The target is an RNA-binding S4 domain-containing protein from Alphaproteobacteria.

Target sequence: MADAPERIRIDKWLWHARFCKTRALAQELVSGKRVRVNGARIDKPGRAVGPGDVLTLRLGTDVRLVRVLDCGERRGPASEAQTLYEPLDPEP

Starting nanobody, numbered sequentially along the chain: EVKLVESGGGLVQPGGSLRLSCAASGGISRVIREGWYRQTPGKQRDLVADISFNGVIFYGDSVKGRFTISRDNTKNTVYLQMNSLKPEDTAVYYCARRTLVYVGGRYVGFRYWGQGTQVTVSS

The predicted pose of the binder on its target:
Amino acid sequence: MADAPERIRIDKWLWHARFCKTRALAQELVSGKRVRVNGARIDKPGRAVGPGDVLTLRLGTDVRLVRVLDCGERRGPASEAQTLYEPLDPEP
Amino acid sequence: EVKLVESGGGLVQPGGSLRLSCAASGGISRVIREGWYRQTPGKQRDLVADISFNGVIFYGDSVKGRFTISRDNTKNTVYLQMNSLKPEDTAVYYCARRTLVYVGGRYVGFRYWGQGTQVTVSS
Repeated sequence: MADAPERIRIDKWLWHARFCKTRALAQELVSGKRVRVNGARIDKPGRAVGPGDVLTLRLGTDVRLVRVLDCGERRGPASEAQTLYEPLDPEP
Repeated sequence: EVKLVESGGGLVQPGGSLRLSCAASGGISRVIREGWYRQTPGKQRDLVADISFNGVIFYGDSVKGRFTISRDNTKNTVYLQMNSLKPEDTAVYYCARRTLVYVGGRYVGFRYWGQGTQVTVSS
């Protein structure tokens, strides 16, 4: 038997996954239209995301494309944060 | 559809050991996290231990140092070695697996549960 998919606010997820040092910076990133979810640009920090969603993140001069794998329980150490997503960017 | 079957539960004295197994079968899916939860009557299921796709392991505080999670990818099986068992470890133990399933041109996340196995620790 399977549960319904979990969802989380994108600003909280960005903070859990350590793309942003603080919730406030995550909110600013989203409000500044630097985030796409499944190809669509968003601006609401409370937009829900969950496992399977594809995010495009503009982090200064760096652009990251990732798939959400897990919402996460907390903002933990970097090794835990890396389990919350997989990179979709080309790798060397 | 993923199917999870737990085994290895039973009655054991305080200080004893048990090894739980969870065999998975079913369709094509990517495993993101897999592990064990437990539940006592009237309470929510608590995470006991899990392991991520890239090997990051978590243990609940009450079982650290006593329980060990491992997996055998060739048998599609996850194990929980429970040592130094205490009466407060008495519960139904469930294995669980969070997966990504490709549906309708995209991945969707699901969490699957087994039926549970009873572990009883008493004198």

All structures and effects on binding below are computed predictions, not measurements.

## Round 1: Position 56

The binder's Val56, in CDR2, rests against target Thr83. What is Val56 to Ala likely to do to binding?

Result: Likely nothing, so the starting design remains the reference, the best design so far. Alanine only grazes Thr83, which suggests that this valine contact contributes little.

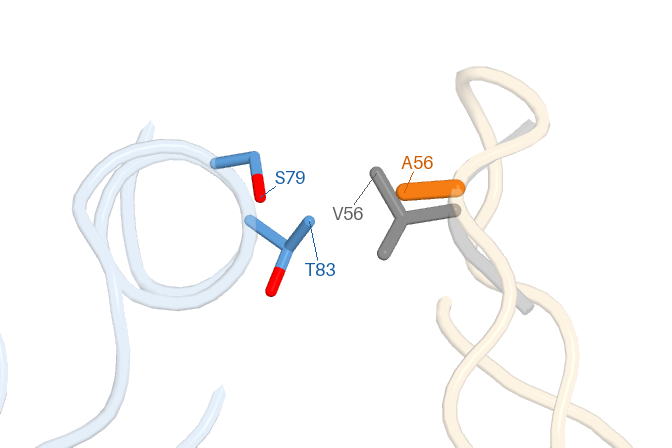
Val56 to Ala near target Ser79 and Thr83, with the old side chain gray, the new one orange and target residues blue. Each close-up shows one of several predicted models, with close polar atoms joined by dashes; some don't hold up in repeat predictions, and the text doesn't count them.

## Round 2: Position 106

The binder's Arg106, in CDR3, has no stable target contact. Does Arg106 to Lys gain or lose affinity?

Result: Neither; predicted affinity is about the same, and the reference stays. Lysine keeps the charge and likewise finds no lasting partner.

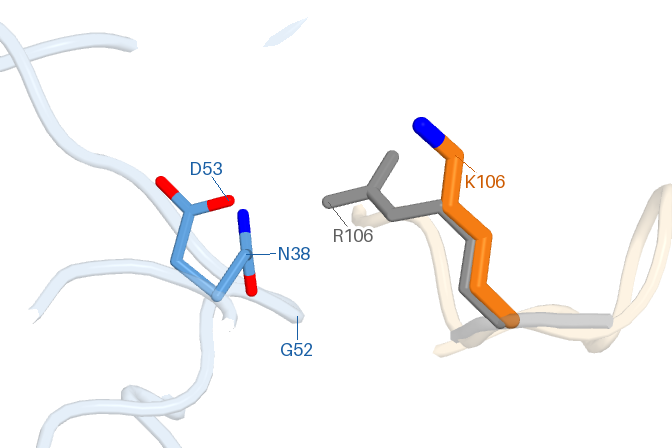
Arg106 to Lys, with target Asn38, Gly52 and Asp53.

## Round 3: Positions 33 and 58

The binder's Arg33, in CDR1, brushes target Asp70 and Thr83, while Phe58, in CDR2, has no consistent contact. Would Arg33 to Lys with Phe58 to Tyr give a better binder?

Result: Yes, a better predicted binder, which becomes the reference. Lys33 forms a salt bridge with Asp70, and Tyr58 lies against target Arg74. The shorter lysine may place its charge better, and tyrosine may suit a polar neighbor, but either mutation could explain the gain.

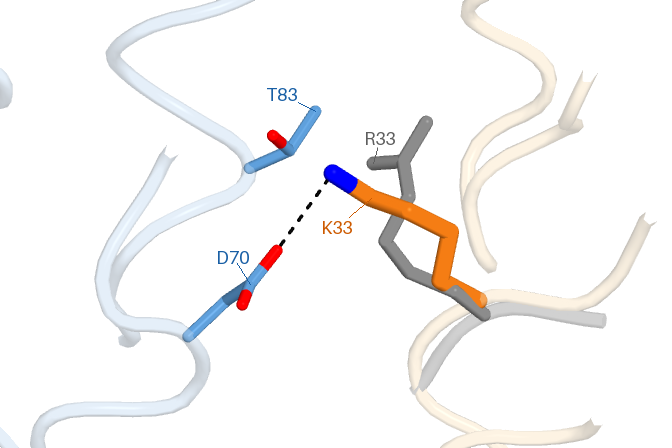
Arg33 to Lys, with target Asp70 and Thr83.

## Round 4: Position 100

The binder's Leu100, in CDR3, packs against target Pro51 and Leu69. What happens to binding with Leu100 to Arg?

Result: Predicted binding gets much weaker, and leucine stays. The variant cannot be placed reliably on the target. A charged side chain probably suits this hydrophobic patch poorly.

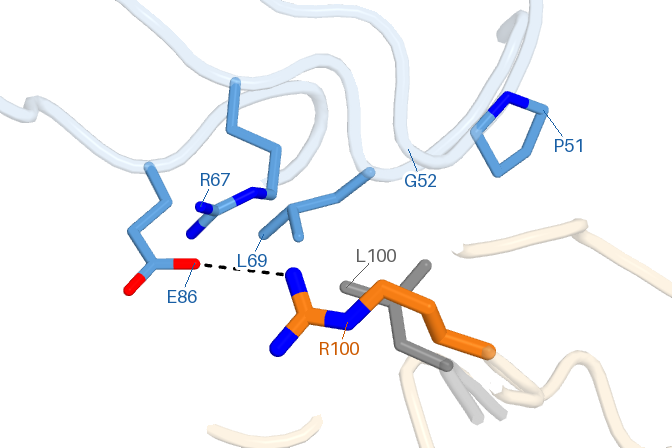
Leu100 to Arg, with target Pro51, Arg67 and Leu69.

## Round 5: Positions 30 and 108

The binder's Arg30, in CDR1, forms a salt bridge with target Glu86 and sits near the like-charged target Arg67. Val108, in CDR3, skims target Pro5 and Pro51. What are Arg30 to Gly and Val108 to Leu likely to do together?

Result: Likely diminish binding greatly, so neither is kept. No dependable binding pose emerges. Losing the salt bridge, loosening CDR1 or enlarging residue 108 could each be responsible.

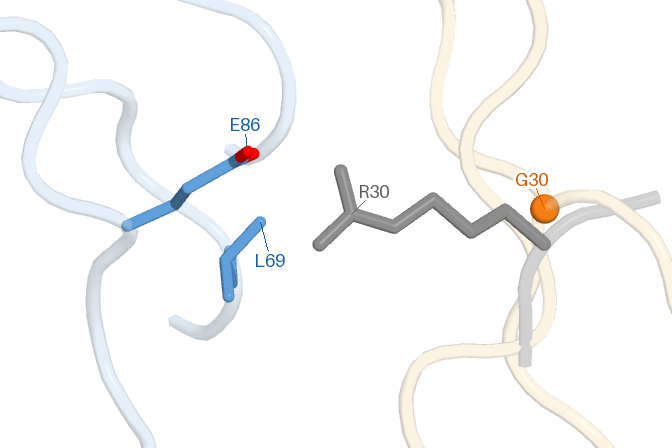
Arg30 to Gly, with target Leu69 and Glu86.

## Round 6: Position 52

The binder's Ser52, in CDR2, sits against target Thr83. Does Ser52 to Ala gain or lose affinity?

Result: It gains predicted affinity and joins the reference. Alanine keeps the Thr83 contact, and binder Lys33 now also packs against target Asp70. Removing the hydroxyl may avoid the cost of burying a polar group.

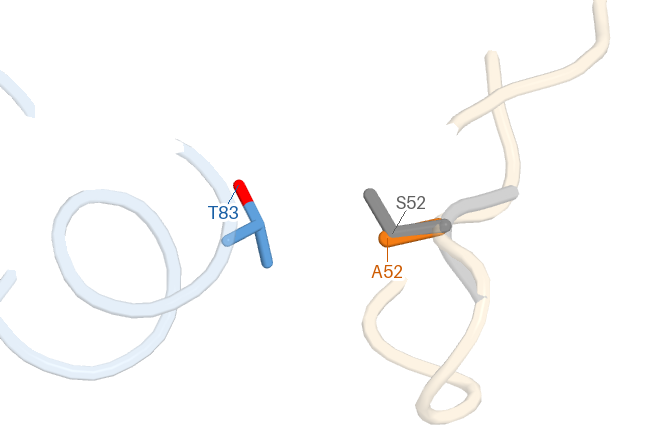
Ser52 to Ala, with target Thr83.

## Round 7: Positions 33 and 98

The binder's Lys33 pairs with target Asp70 and hydrogen-bonds to target Thr83. Arg98, in CDR3, makes salt bridges with target Glu6, Asp70 and Glu73. Would Lys33 to Glu with Arg98 to Lys give a better binder?

Result: No, a far worse predicted binder, and the reference stands. The variant has no convincing pose. Glu33 probably repels Asp70, although this round cannot separate the two mutations.

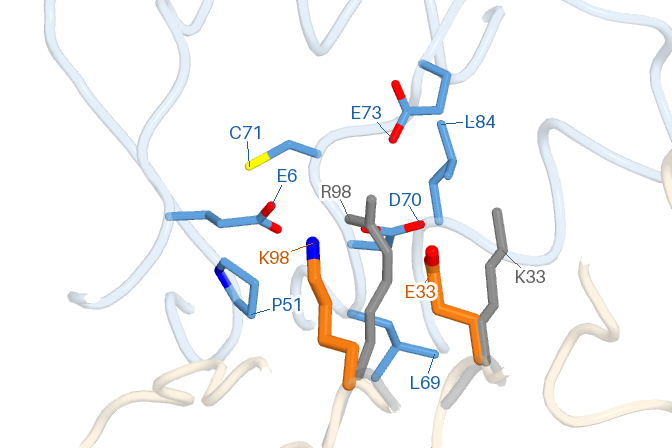
Lys33 to Glu and Arg98 to Lys, laid onto the reference pose, with target Glu6, Asp70 and Glu73.

## Round 8: Position 109

The binder's Gly109, in CDR3, shares a backbone hydrogen bond with target Pro51. What happens to binding with Gly109 to Met?

Result: Modelled binding weakens sharply, so glycine stays. Methionine lies against target Pro51 and Leu69, but the hydrogen bond disappears. Binder Leu47, Leu100 and Arg111 also lose their contacts with target Glu73, Pro51 and Asp3, respectively. The added bulk seems to unsettle the wider interface.

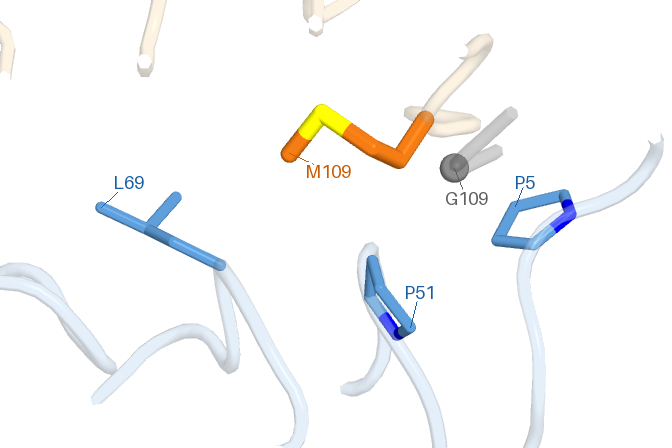
Gly109 to Met, with target Pro5, Pro51 and Leu69.

## Round 9: Position 56

The binder's Val56 now touches target Ser79 and Thr83. What is Val56 to His likely to do to binding?

Result: Likely very little, and valine remains. Histidine keeps both contacts, hydrogen-bonds to Ser79 and reaches target Glu80. These additions may only repay the cost of displacing water from polar groups. With alanine also neutral, the position looks tolerant.

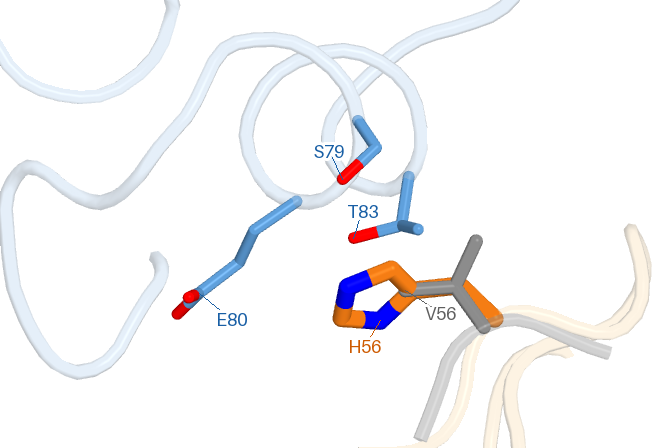
Val56 to His, with target Ser79, Glu80 and Thr83.

## Round 10: Positions 56 and 107

The binder's Val56 meets target Ser79 and Thr83, and Tyr107, in CDR3, leans on target Arg67. Does Val56 to Ala with Tyr107 to Ile gain or lose affinity?

Result: It loses predicted affinity and is dropped. Ala56 scarcely reaches its partners, Ile107 contacts target Gly52 and Arg67, and binder Lys33 loses its packing against target Asp70. Ala56 was neutral in the starting design, so suspicion falls on Ile107: an aromatic ring may suit arginine better.

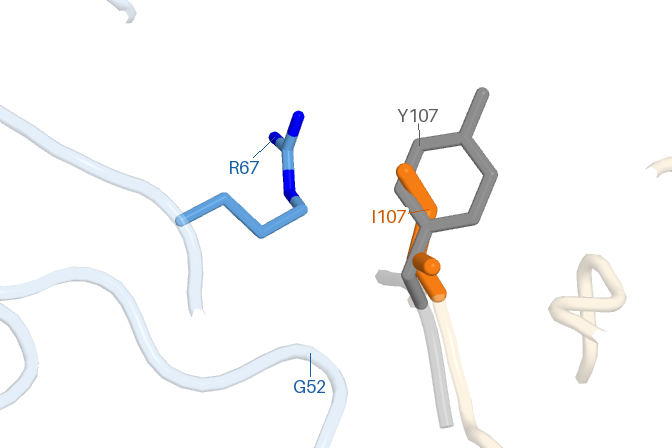
Tyr107 to Ile, with target Gly52 and Arg67.

## Round 11: Positions 33 and 99

The binder's Lys33 engages target Asp70 and Thr83, while Thr99, in CDR3, has no persistent contact. Would Lys33 to Arg with Thr99 to Asp give a better binder?

Result: No, it is predicted to bind worse, and the reference holds. Arg33 reproduces lysine's contacts and Asp99 finds no steady partner, while binder Arg111 loses its salt bridge to target Asp3. Contacts at the mutated positions do not explain the decline, though extra negative charge may be unwelcome near this acidic surface.

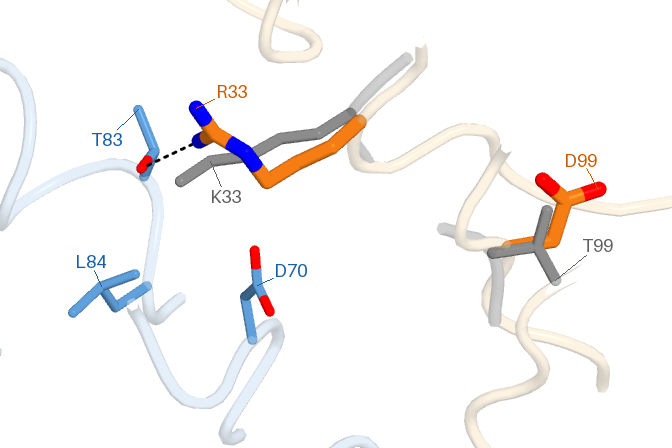
Lys33 to Arg and Thr99 to Asp, with target Asp70, Thr83 and Leu84.

## Round 12: Positions 33 and 58

The binder's Lys33 contacts target Asp70 and Thr83, and its Tyr58 rests on target Arg74. What happens with Lys33 to Arg and Tyr58 to Phe?

Result: Predicted binding gets weaker, so Lys33 and Tyr58 stay. Arg33 keeps only the Asp70 salt bridge, Phe58 shifts to target Glu80, and binder Leu47 loses contact with target Glu73. Undoing round 3 supports the value of that pair without isolating either member.

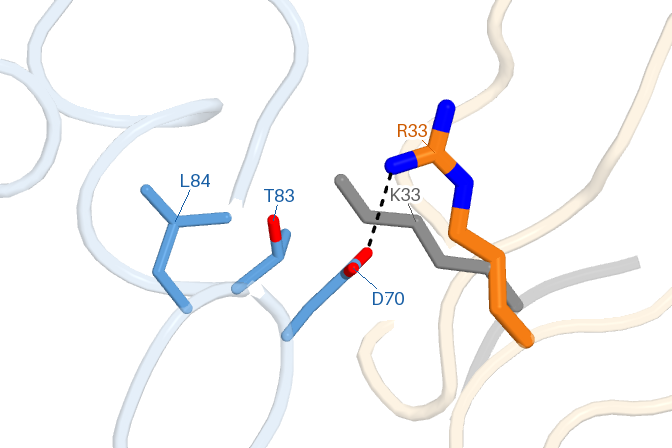
Lys33 to Arg, with target Asp70, Thr83 and Leu84.

## Round 13: Positions 33 and 100

The binder's Lys33 holds target Asp70 and Thr83, and its Leu100 sits on target Pro51. What are Lys33 to Ile and Leu100 to Arg likely to do?

Result: Likely diminish binding severely, and both are discarded. The nanobody adopts a different pose, with Ile33 against target Arg67. Arg100 touches Pro51, hydrogen-bonds to the backbone of target Leu69 and pairs with Asp70. Exchanging the charged and hydrophobic roles probably undermines the original fit.

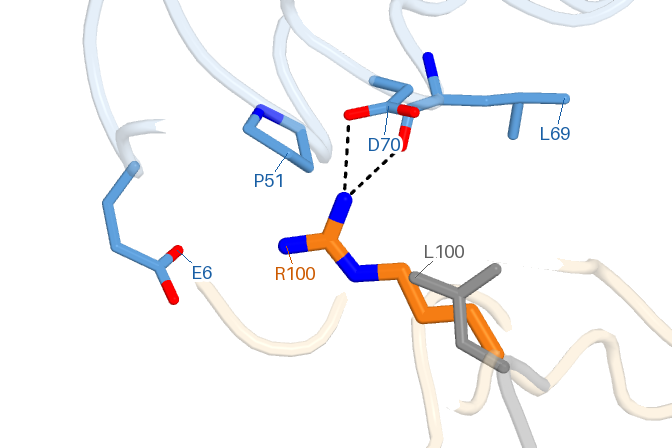
Leu100 to Arg, with the old binder laid onto the new pose beside target Pro51, Leu69 and Asp70.

## Round 14: Position 100

The binder's Leu100 contacts target Pro51. Does Leu100 to Phe gain or lose affinity?

Result: It loses a great deal of predicted affinity, and leucine is retained. Phenylalanine touches target Pro51, Gly52, Arg67 and Leu69, and binder Arg106 gains a salt bridge to target Asp53. These contacts do not account for the loss. Since arginine also fared badly here, leucine's size and shape may matter.

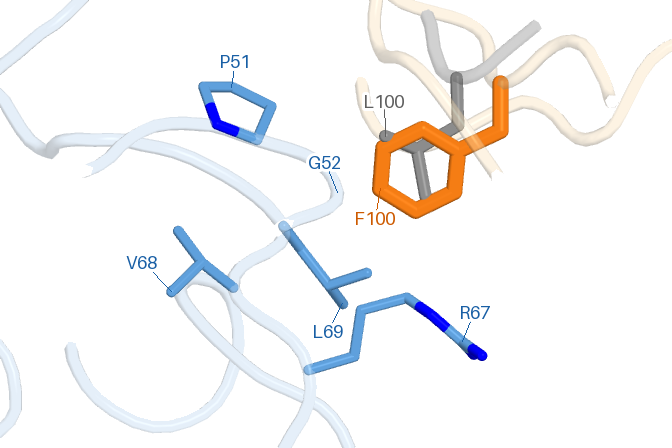
Leu100 to Phe, with target Pro51, Gly52, Arg67 and Leu69.

## Round 15: Position 98

The binder's Arg98 bridges target Glu6, Asp70 and Glu73. Would Arg98 to Lys alone give a better binder?

Result: Yes, it is expected to bind better and becomes the reference. Lysine still packs against Asp70 and keeps the Glu6 and Asp70 salt bridges, but gives up Glu73. The contacts leave the gain unexplained; perhaps a compact charged group fits more easily. This result also points to Glu33 as the problem in round 7.

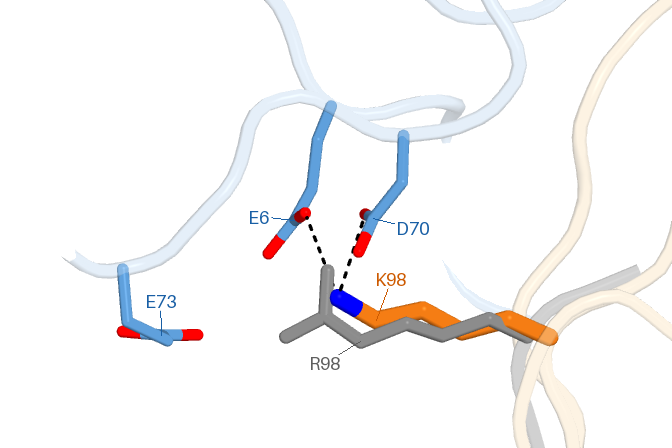
Arg98 to Lys, with target Glu6, Asp70 and Glu73.

## Round 16: Position 109

The binder's Gly109 now lightly touches target Pro5 and Pro51. What happens to binding with Gly109 to Gln?

Result: Computed binding gets weaker, and the reference is unchanged. Glutamine meets Pro51 and hydrogen-bonds to target Asp70 and the target's Leu69 backbone, while binder Phe110 reaches target Ala2. However, binder Lys33 loses its Asp70 packing and its hydrogen bond to target Thr83, and binder Leu47 leaves target Glu73. As with methionine, a large side chain here seems to disturb more valuable contacts.

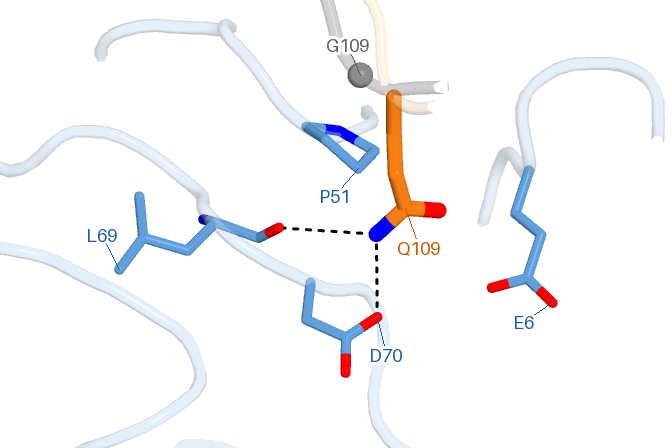
Gly109 to Gln, with target Pro51, Leu69 and Asp70.

## What this target wants

The best design, from round 15, combines Arg33 to Lys, Ser52 to Ala, Phe58 to Tyr and Arg98 to Lys. It is predicted to bind far better than the start, with moderate confidence in the modelled interface.

Final sequence: EVKLVESGGGLVQPGGSLRLSCAASGGISRVIKEGWYRQTPGKQRDLVADIAFNGVIYYGDSVKGRFTISRDNTKNTVYLQMNSLKPEDTAVYYCARKTLVYVGGRYVGFRYWGQGTQVTVSS

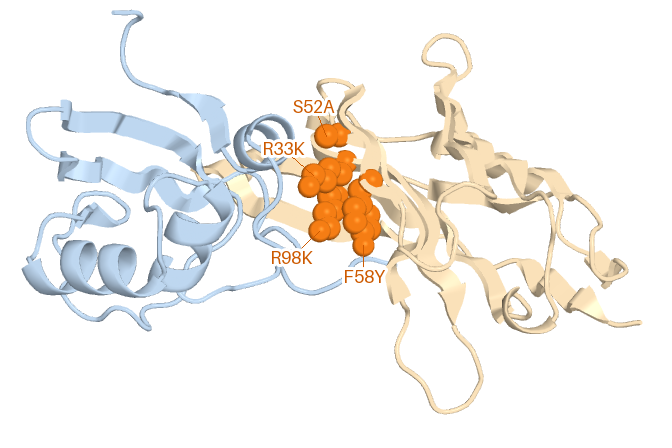
The final complex, with the target pale blue, the binder pale orange and the mutated side chains as orange spheres.

The predictions favor positive charge facing the target's acidic residues: binder Lys33 and Lys98 at Asp70, Lys98 and Arg111 at Glu6, and probably Arg30 at Glu86. They also favor a small alanine at binder position 52 against target Thr83, leucine at 100 on target Pro51 and Leu69, and glycine at 109. Binder Tyr58 and Tyr107 appear to suit target Arg74 and Arg67, though neither is tested alone.

Other modelled contacts remain untested. Binder Ile32 and Phe53 cover target Leu69, and binder Arg111, Tyr112 and Trp113 hold the target's N-terminus, partly through backbone hydrogen bonds.

Binder position 56 tolerates alanine or histidine. The predictions argue against arginine or phenylalanine at 100, long side chains at 109 and, probably, losing the positive charge at 33, even when such mutations create new contacts.